The starting design is a 74-residue minibinder against lipoyl(octanoyl) transferase LipB from Buchnera aphidicola. Its fourth strand pairs with a target strand, its helix lies against a target helix, and its other strands meet nearby loops. All structures and outcomes here are computed, and none has been measured.

Target sequence: MNIIVRHLGLFPWSVTAAQMEKFTKNRNKNTIDELWLVEHYPIFTYGVSENSYSMPNIKNIPVVPSSRGGKITYHGPGQLIIYFLLDLRRKNIRFYELVKKIEIVIIHLLKDLKISSHLINGWPGVYVKKKKFVPWVFG

Starting binder: MSRRRLKHISIDIDADDPDRTGEIEALFETPDGRLEERSLRFHTEDLPPALLEFMARAKEEGSDFNLEVIIRRR

Modelled complex:
């Protein structure tokens, strides 16, 4: 199985979230899984079970709901986010192998972050070859 | 037996953390529509077992979800 890697650069959280929702809703059996590498402009997101008593009130930083669990989280430049857009309903998926591939991707990116800053450089939206990054069989 | 449906997994890793820890949070929907949340702190070398457990639940429930991994650096 192949995966499509997309380098979005610095990109709005709300647009990314809407695009991911659209991708998931439009998925069919022929849709290739995707991995999105992105950083967001400053934003706080909170999960569906978050108690809203203590929401931050920092000028010019939005606070928005998300569809995830967990507590309020800050996103901003310097935090690399990896979205794995995976269809787990596929018949022949082997979870152990999938988890190992995810681990390898994370390790690769952690290593690259120590030597590369070009992933941050997305001004103003002129950005980035989208290409097939790797097959699921990492060497 | 009815099973919970996995809605989302979020993994948060501080790349500069000398203790090499992260947090996994998972959101489940019960058969009656309530939302349940589980979280787990992990050492990064232990990520595969924790993630495998959450991913297996997603397949059992026929879930269609996105995995989010946040890698912070200073």
């Amino acid at each position: 199985m192949n995966i499509i890697v997309r380098h979005l650069g610095l990109f709005p959280w709300s647009v990314t979230a809407a695009q991911m929702e659209k991708f998931t809703k439009n998925r069919n059996k022929n849709t290739i899984d995707e991995l999105w590498l992105v950083e967001h402009y400053p934003i706080f997101t909170y999960g569906v079970s978050e108690n809203s008593y203590s929401m931050p009130n920092i000028k010019n930083i939005p606070v928005v709901p998300s569809s995830r669990g967990g507590k309020i989280t800050y996103h901003g430049p310097g935090q690399l986010i990896i979205y794995f857009l995976l269809d787990l309903r596929r018949k022949n998926i082997r979870f152990y192998e999938l988890v190992k591939k995810i681990e390898i991707v994370i390790i690769h990116l952690l290593k690259d972050l120590k030597i590369s800053s070009h992933l941050i450089n997305g001004w103003p939206g002129v950005y980035v070859k989208k290409k097939k990054f790797v097959p699921w069989v990492f060497g | 037996m009815s099973r919970r449906r996995l809605k989302h997994i979020s993994i948060d890793i501080d790349a500069d953390d000398p203790d090499r820890t992260g947090e996994i949070e998972a959101l489940f929907e019960t058969p009656d529509g309530r939302l349940e949340e589980r979280s787990l702190r992990f050492h990064t070398e232990d990520l595969p077992p924790a993630l495998l457990e959450f991913m297996a639940r997603a397949k059992e429930e026929g879930s269609d979800f996105n995995l989010e991994v946040i890698i912070r650096r200073r």

Each candidate makes a few swaps in the incumbent, the best design so far.

Binder Lys59 rests on target Phe95, binder Leu67 on target Phe84 and Ile102, and binder Glu68 on target Tyr83. How does a candidate with K59R, L67K and E68Q compare with the start?

It is predicted to bind far more weakly, with no reliable pose. The likeliest cause is L67K, which puts a charge on the pairing strand's hydrophobic face.

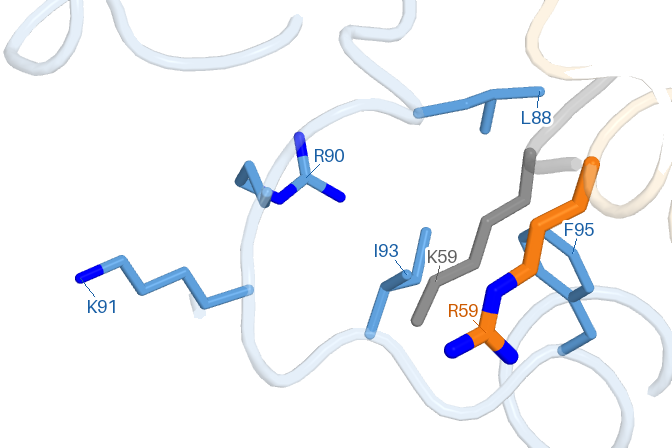
K59R overlaid on the earlier pose near target Leu88 and Phe95, with the old side chain gray, the new orange and target residues blue. Dashes in these pictures mark polar contacts in a single prediction; the description keeps to bonds found in a majority of the models.

In the binder's helix, Leu47 grazes target Ile106, and Leu51 sits against target Val99 and Ile102. Do L47A and L51K make binding more or less avid?

Far less avid, by prediction, and no convincing pose emerges. Lysine probably suits this nonpolar patch poorly, and alanine may weaken the packing nearby.

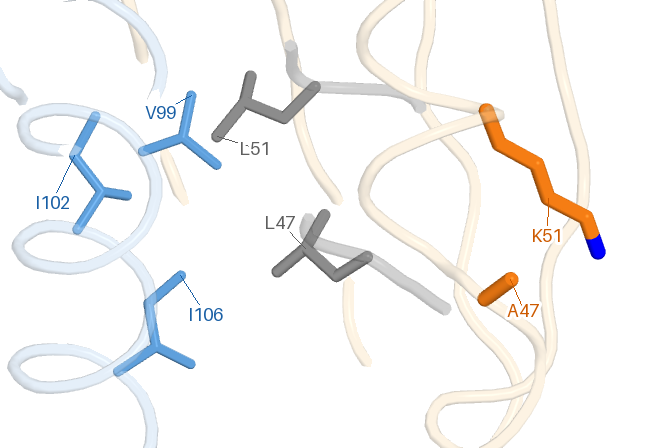
L51K and L47A overlaid on the earlier pose, with target Val99, Ile102 and Ile106.

Binder Ser10, in the first strand, brushes target Arg68, while its loop residue Thr44 has no steady partner. Would S10R and T44L, with L67V facing target Phe84 and Ile102, hurt binding?

No, they are expected to help, and this becomes the incumbent. Binder Arg10 hydrogen-bonds to target Thr73 and lies against Arg68 despite their like charges, while binder Val67 keeps leucine's contacts. Arginine's reach may explain the gain, though no swap is isolated.

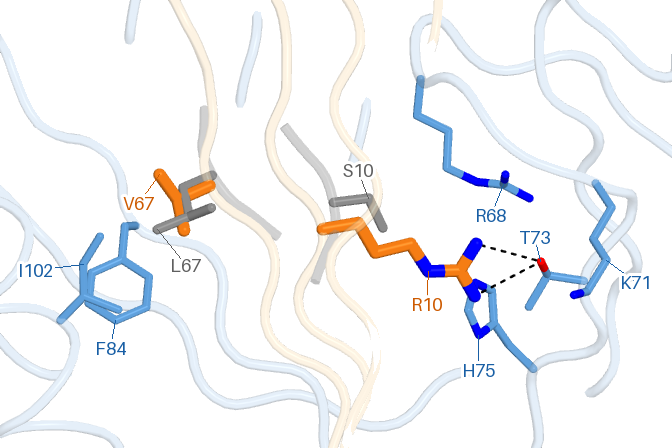
L67V and S10R, with target Arg68, Thr73, Phe84 and Ile102.

Pro48 in the binder's helix touches target Glu103, and Phe65 in a binder loop nestles among target Leu88, Phe95 and Leu98. Is there any benefit from P48D and F65L?

Yes, a large predicted benefit, and both are carried forward. Binder Asp48 forms a salt bridge with target Lys100, although the like-charged Glu103 is close. The binder's loop gains backbone hydrogen bonds to target Leu86 and Leu88 and a salt bridge to Arg89. Either region could be responsible.

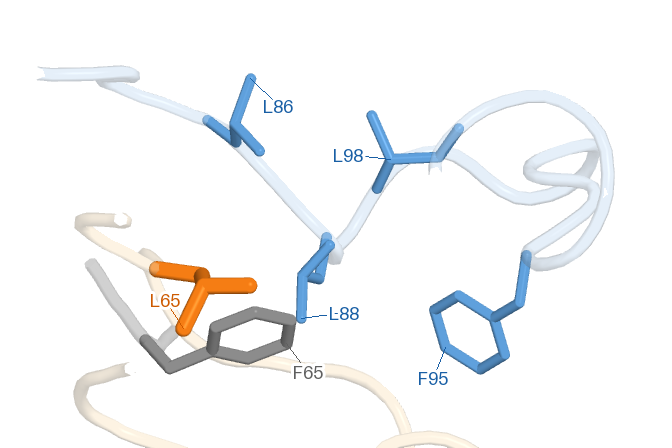
F65L among target Leu86, Leu88, Phe95 and Leu98.

Binder Asp48 pairs with target Lys100, and binder Arg73, near the chain's end, leans on target Leu113. Could D48K and R73N cost some grip?

No, the modelled grip is about as before, and the incumbent stays. Binder Lys48 bridges to target Glu103 instead, while Asn73 hardly reaches the target. With both charges on offer, this stretch of target helix apparently accepts either partner.

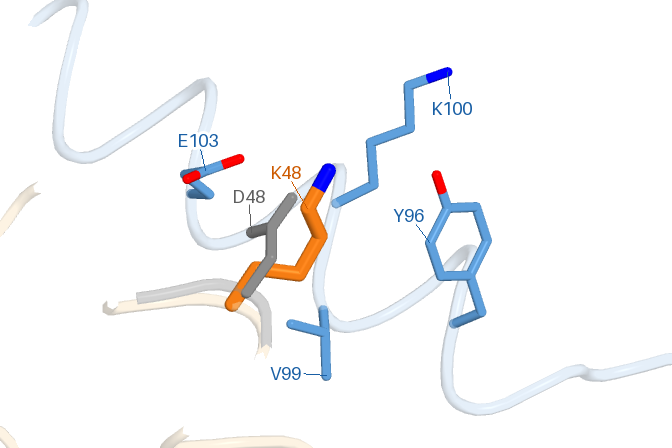
D48K beside target Tyr96, Val99, Lys100 and Glu103.

In the binder's sheet, His8, Arg10 and Leu27 all touch target Arg68, with the latter two also reaching target Thr73 and Val48, respectively. How does binding change with H8E, R10Y and L27I?

It is computed to weaken. Binder Glu8 hydrogen-bonds to target Ser67, and binder Tyr10 to the backbone of target Arg68, but bonds to target Thr73 and Ser49 disappear. The exchange seems unfavorable.

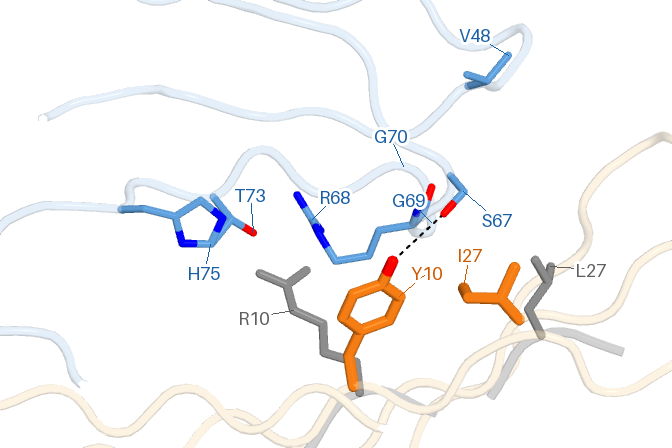
R10Y and L27I, with target Val48, Ser67, Arg68 and Thr73.

The binder's loop residue Asp64 forms salt bridges with target Arg27 and Arg89, and its Arg73 meets target Leu113. Does a candidate with D64G and R73V bind more or less avidly?

Far less avidly in the prediction. Valine keeps the Leu113 contact, but glycine gives up both bridges, and a neighboring backbone bond goes too. Lost charge and a floppier loop are plausible causes.

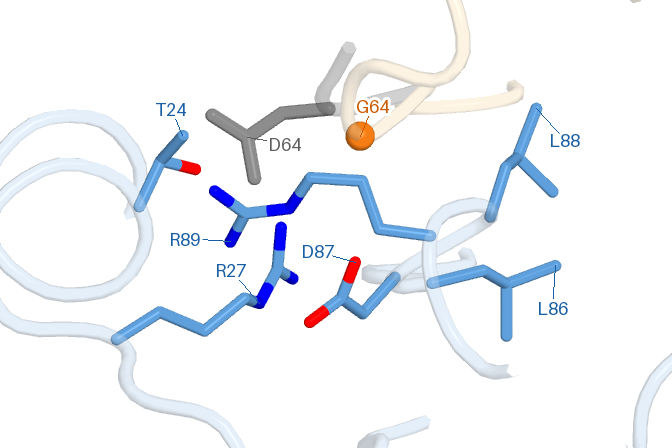
D64G near target Thr24, Arg27, Asp87 and Arg89.

Binder Leu44 skims target Leu110, and Ile70, in the binder's pairing strand, rests on target His75 and Gln79. Would L44P and I70L hurt?

Yes, they are predicted to hurt badly. Binder Leu70 shifts to target Ile81, and Pro44 has no steady target partner. The strand may prefer a beta-branched residue, or proline may strain its loop.

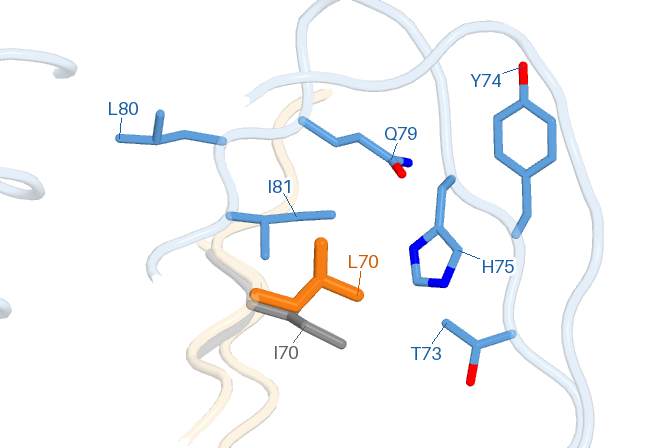
I70L with target His75, Gln79 and Ile81.

Glu25, in the binder's second strand, lightly touches target Gly69 through Lys71. Binder Val69 makes a backbone bond with target Ile82 and fits among Ile82, Phe84 and Ile106. Is anything gained from E25L and V69W?

Nothing: they are a severe predicted liability, leaving no dependable pose. Tryptophan is probably too bulky for the space valine fills.

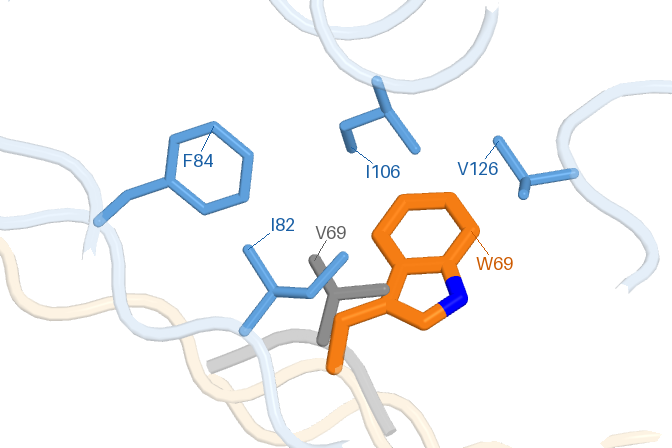
V69W with target Ile82, Phe84 and Ile106.

Binder Arg10 engages target Arg68 and Thr73, while binder Leu65 contacts target Leu86 and Leu88. Could R10I and L65F loosen the grip?

Yes, the computed grip loosens. Isoleucine keeps only the Arg68 contact, and phenylalanine regains target Phe95 and Leu98 as the loop loses backbone bonds. The missing hydrogen bond to target Thr73 may matter, but this candidate cannot separate the swaps.

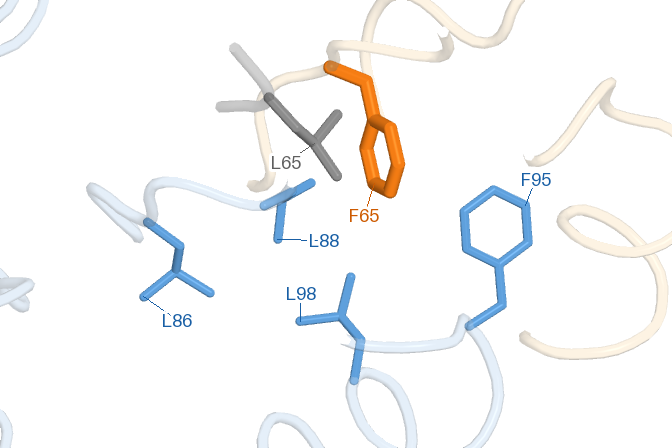
L65F among target Leu86, Leu88, Phe95 and Leu98.

Binder Leu51 covers target Val99 and Ile102, and Ser63 in the binder's loop bonds through its backbone to target Leu88. How does a candidate with L51T and S63N compare with the incumbent?

It is predicted to bind far more weakly. Asparagine preserves the backbone bond, whereas threonine loses steady contact with the target. As with L51K, this suggests the position needs a sizable hydrophobic side chain.

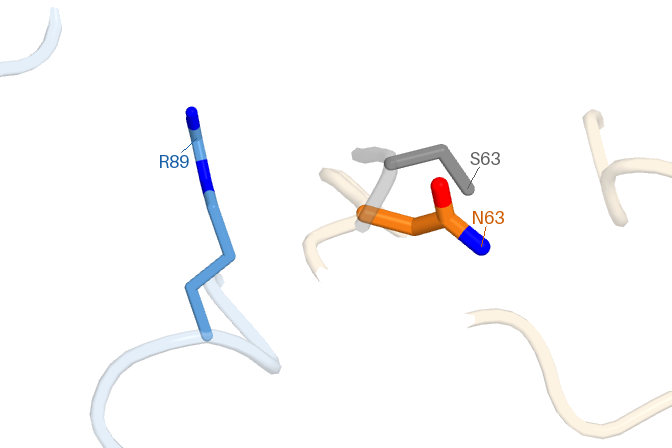
S63N beside target Arg89.

Phe54 in the binder's helix makes no lasting target contact, and binder Leu65 touches target Leu86 and Leu88. Do F54I and L65F make binding more or less avid?

More avid, by prediction, giving a new incumbent. Binder Phe65 settles among target Leu88, Phe95 and Leu98, and binder Glu60 gains a salt bridge to target Arg94 and a hydrogen bond to the Phe95 backbone. Binder Ile54 may help indirectly, by letting the loop repack. Since L65F fares worse alongside R10I, its companions appear to matter.

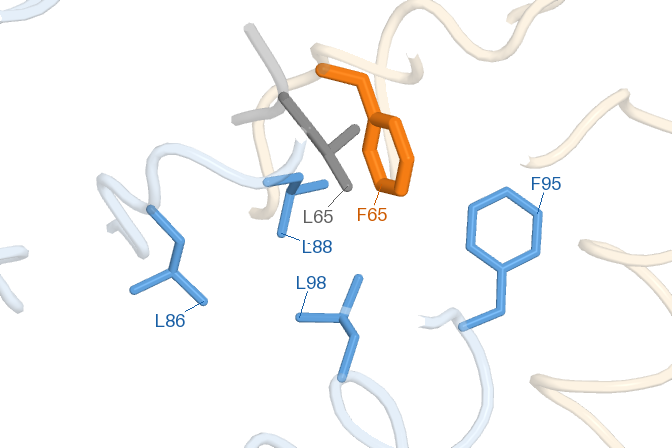
L65F with target Leu86, Leu88, Phe95 and Leu98.

Binder Asp48 pairs with target Lys100. In the binder's loop, Lys59 grazes target Phe95 while Glu60 holds target Arg94 and Phe95. Would D48P, K59S and E60D hurt?

Yes, they are expected to. Proline loses target Lys100 and Val99, serine still only grazes, and aspartate retains its salt bridge and hydrogen bond but packs less. Either proline or the shorter acid could be to blame.

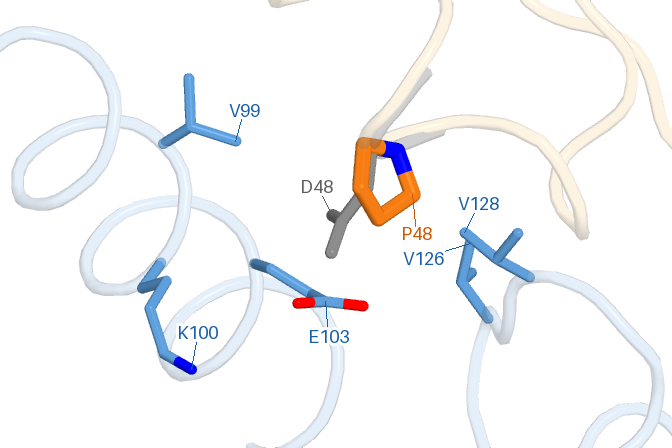
D48P near target Val99, Lys100 and Glu103.

Binder Asp48 lies by target Val99, Lys100 and Glu103, and Glu68 in the binder's pairing strand touches target Tyr83. Is there any benefit from D48S and E68M?

Neither benefit nor harm is predicted, so the incumbent stays. Serine hydrogen-bonds to target Glu103 and methionine adds target Ile81, while some packing elsewhere fades. The salt bridge to target Lys100 again looks replaceable.

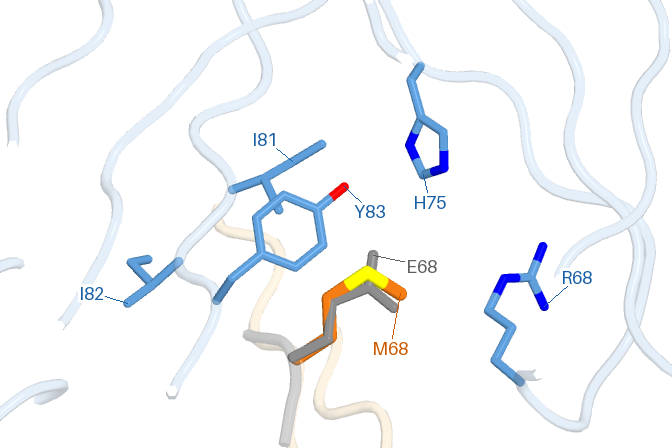
E68M with target Ile81 and Tyr83.

Glu37, in the binder's third strand, hydrogen-bonds to target Ser49 and Gly70. Binder Arg72 does likewise with target Tyr74 and Gln79, and binder Arg73 touches target Leu113. Could E37V, R72G and R73H cost some grip?

Yes, the modelled grip slackens. Valine still lies against the target loop, but all those hydrogen bonds vanish, as does the Leu113 contact. New contacts elsewhere apparently do not compensate.

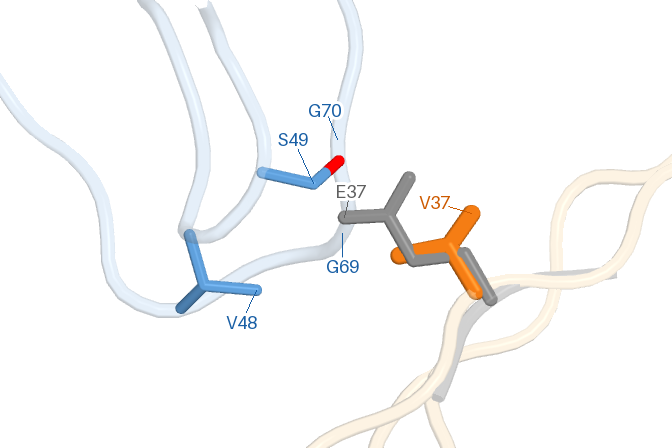
E37V beside target Val48, Ser49, Gly69 and Gly70.

Binder Lys59 brushes target Phe95, and binder Glu60 engages both target Arg94 and Phe95. How does binding change with K59R and E60D?

It is computed to be far weaker. Arginine adds no firm contact, and aspartate here loses the salt bridge to target Arg94. Both candidates carrying E60D fall behind, suggesting that glutamate's length matters, though the contacts hardly explain so large a drop.

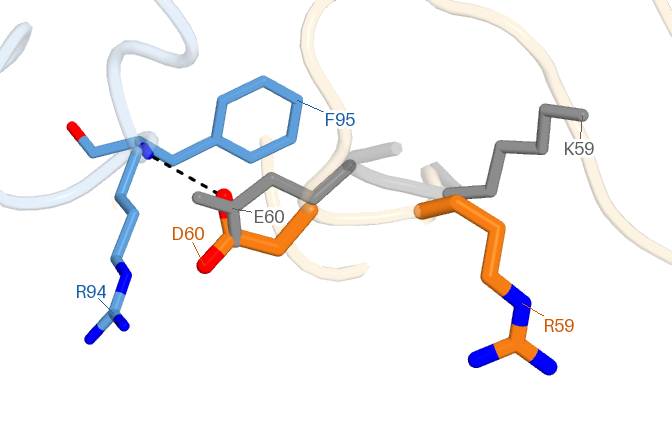
E60D and K59R, with target Arg94 and Phe95.

Leu6, in the binder's first strand, just reaches target Phe95, and binder Glu60 pairs with target Arg94. Do L6K and E60K make binding more or less avid?

Far less avid in the prediction. Binder Lys6 finds a salt bridge with target Glu21, but binder Lys60 loses its hold on the target, plausibly repelled by Arg94.

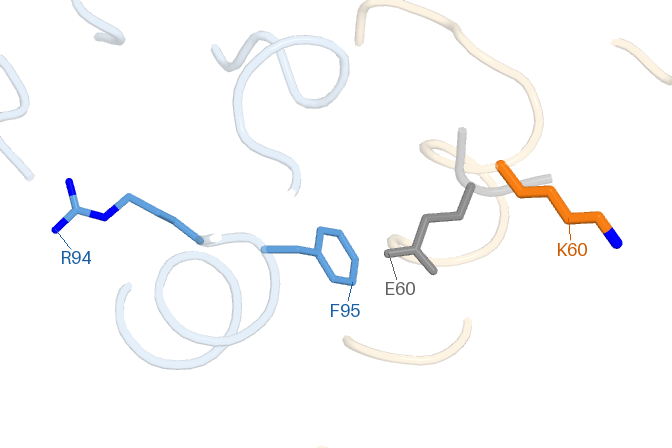
E60K near target Arg94 and Phe95.

Ile11, in the binder's first strand, presses on target Ile106, and binder Glu25 now forms a salt bridge with target Lys71. Would I11T and E25Q hurt?

Yes, severely, according to the prediction, which yields no trustworthy pose. Threonine brings polarity to a hydrophobic contact and glutamine removes a paired charge, so either could contribute.

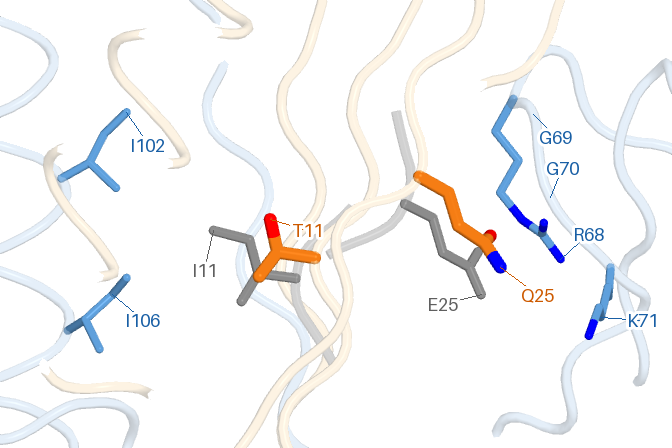
E25Q and I11T, with target Lys71, Ile102 and Ile106.

In the binder's pairing strand, Asn66 has no steady partner, and Val69 sits among target Ile82, Phe84 and Ile106. Is anything gained from N66I and V69M?

No, they are a predicted liability. Isoleucine picks up target Met20, Tyr83 and Leu85, and methionine keeps valine's partners, but the pose shifts and binder Ile11 and Ile13 leave target Ile106. As with tryptophan, extra bulk at binder position 69 may disturb the fit.

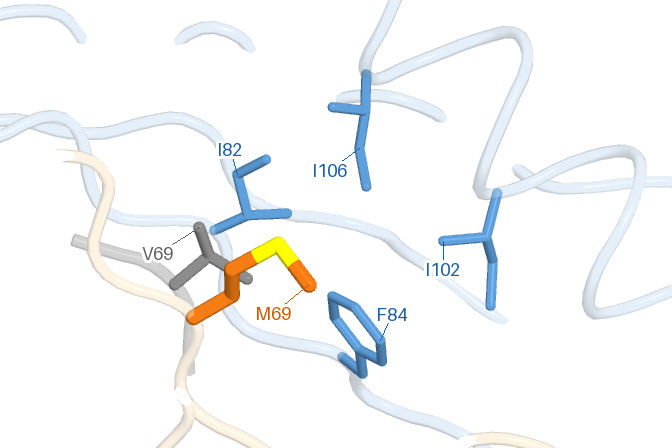
V69M with target Ile82, Phe84, Ile102 and Ile106.

The best design overall is the candidate that adds F54I and L65F, and it is predicted to bind far better than the start. It carries S10R, T44L, P48D, F54I and L67V, with binder position 65 back at its original phenylalanine.

Final binder: MSRRRLKHIRIDIDADDPDRTGEIEALFETPDGRLEERSLRFHLEDLDPALLEIMARAKEEGSDFNVEVIIRRR

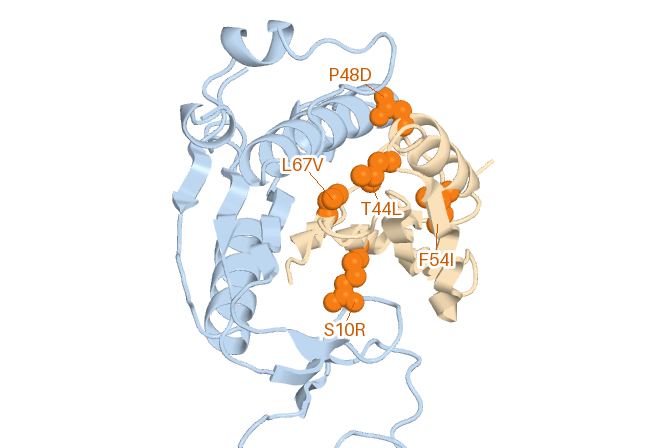
The final complex, with the target pale blue, the binder pale orange and side chains that differ from the start as orange spheres.

The predictions favor a binder strand that pairs with the backbone of target Leu80, Ile82 and Phe84 and carries compact, beta-branched side chains: Val67, Val69, Ile70 and Ile71. Beside it, they favor hydrophobic cover for the target helix, with binder Leu51 on target Val99 and Ile102, and binder Ile11 on target Ile106. Binder position 65 takes phenylalanine or leucine, depending on context.

Around this core, the favored side chains are polar and long enough to reach their partners: binder Arg10 to target Thr73, binder Glu25 to target Lys71, binder Glu37 to target Ser49, binder Glu60 to target Arg94, and binder Arg72 to target Gln79. Binder position 48 accommodates aspartate, lysine or serine, and seems to do less well with proline.

Because the swaps come in groups, individual preferences remain inferences. On the binder, the predictions argue against charge at 51 or 67, small polar residues at 11 or 51, bulk at 69, glycine at 64, and a shorter or positively charged side chain at 60.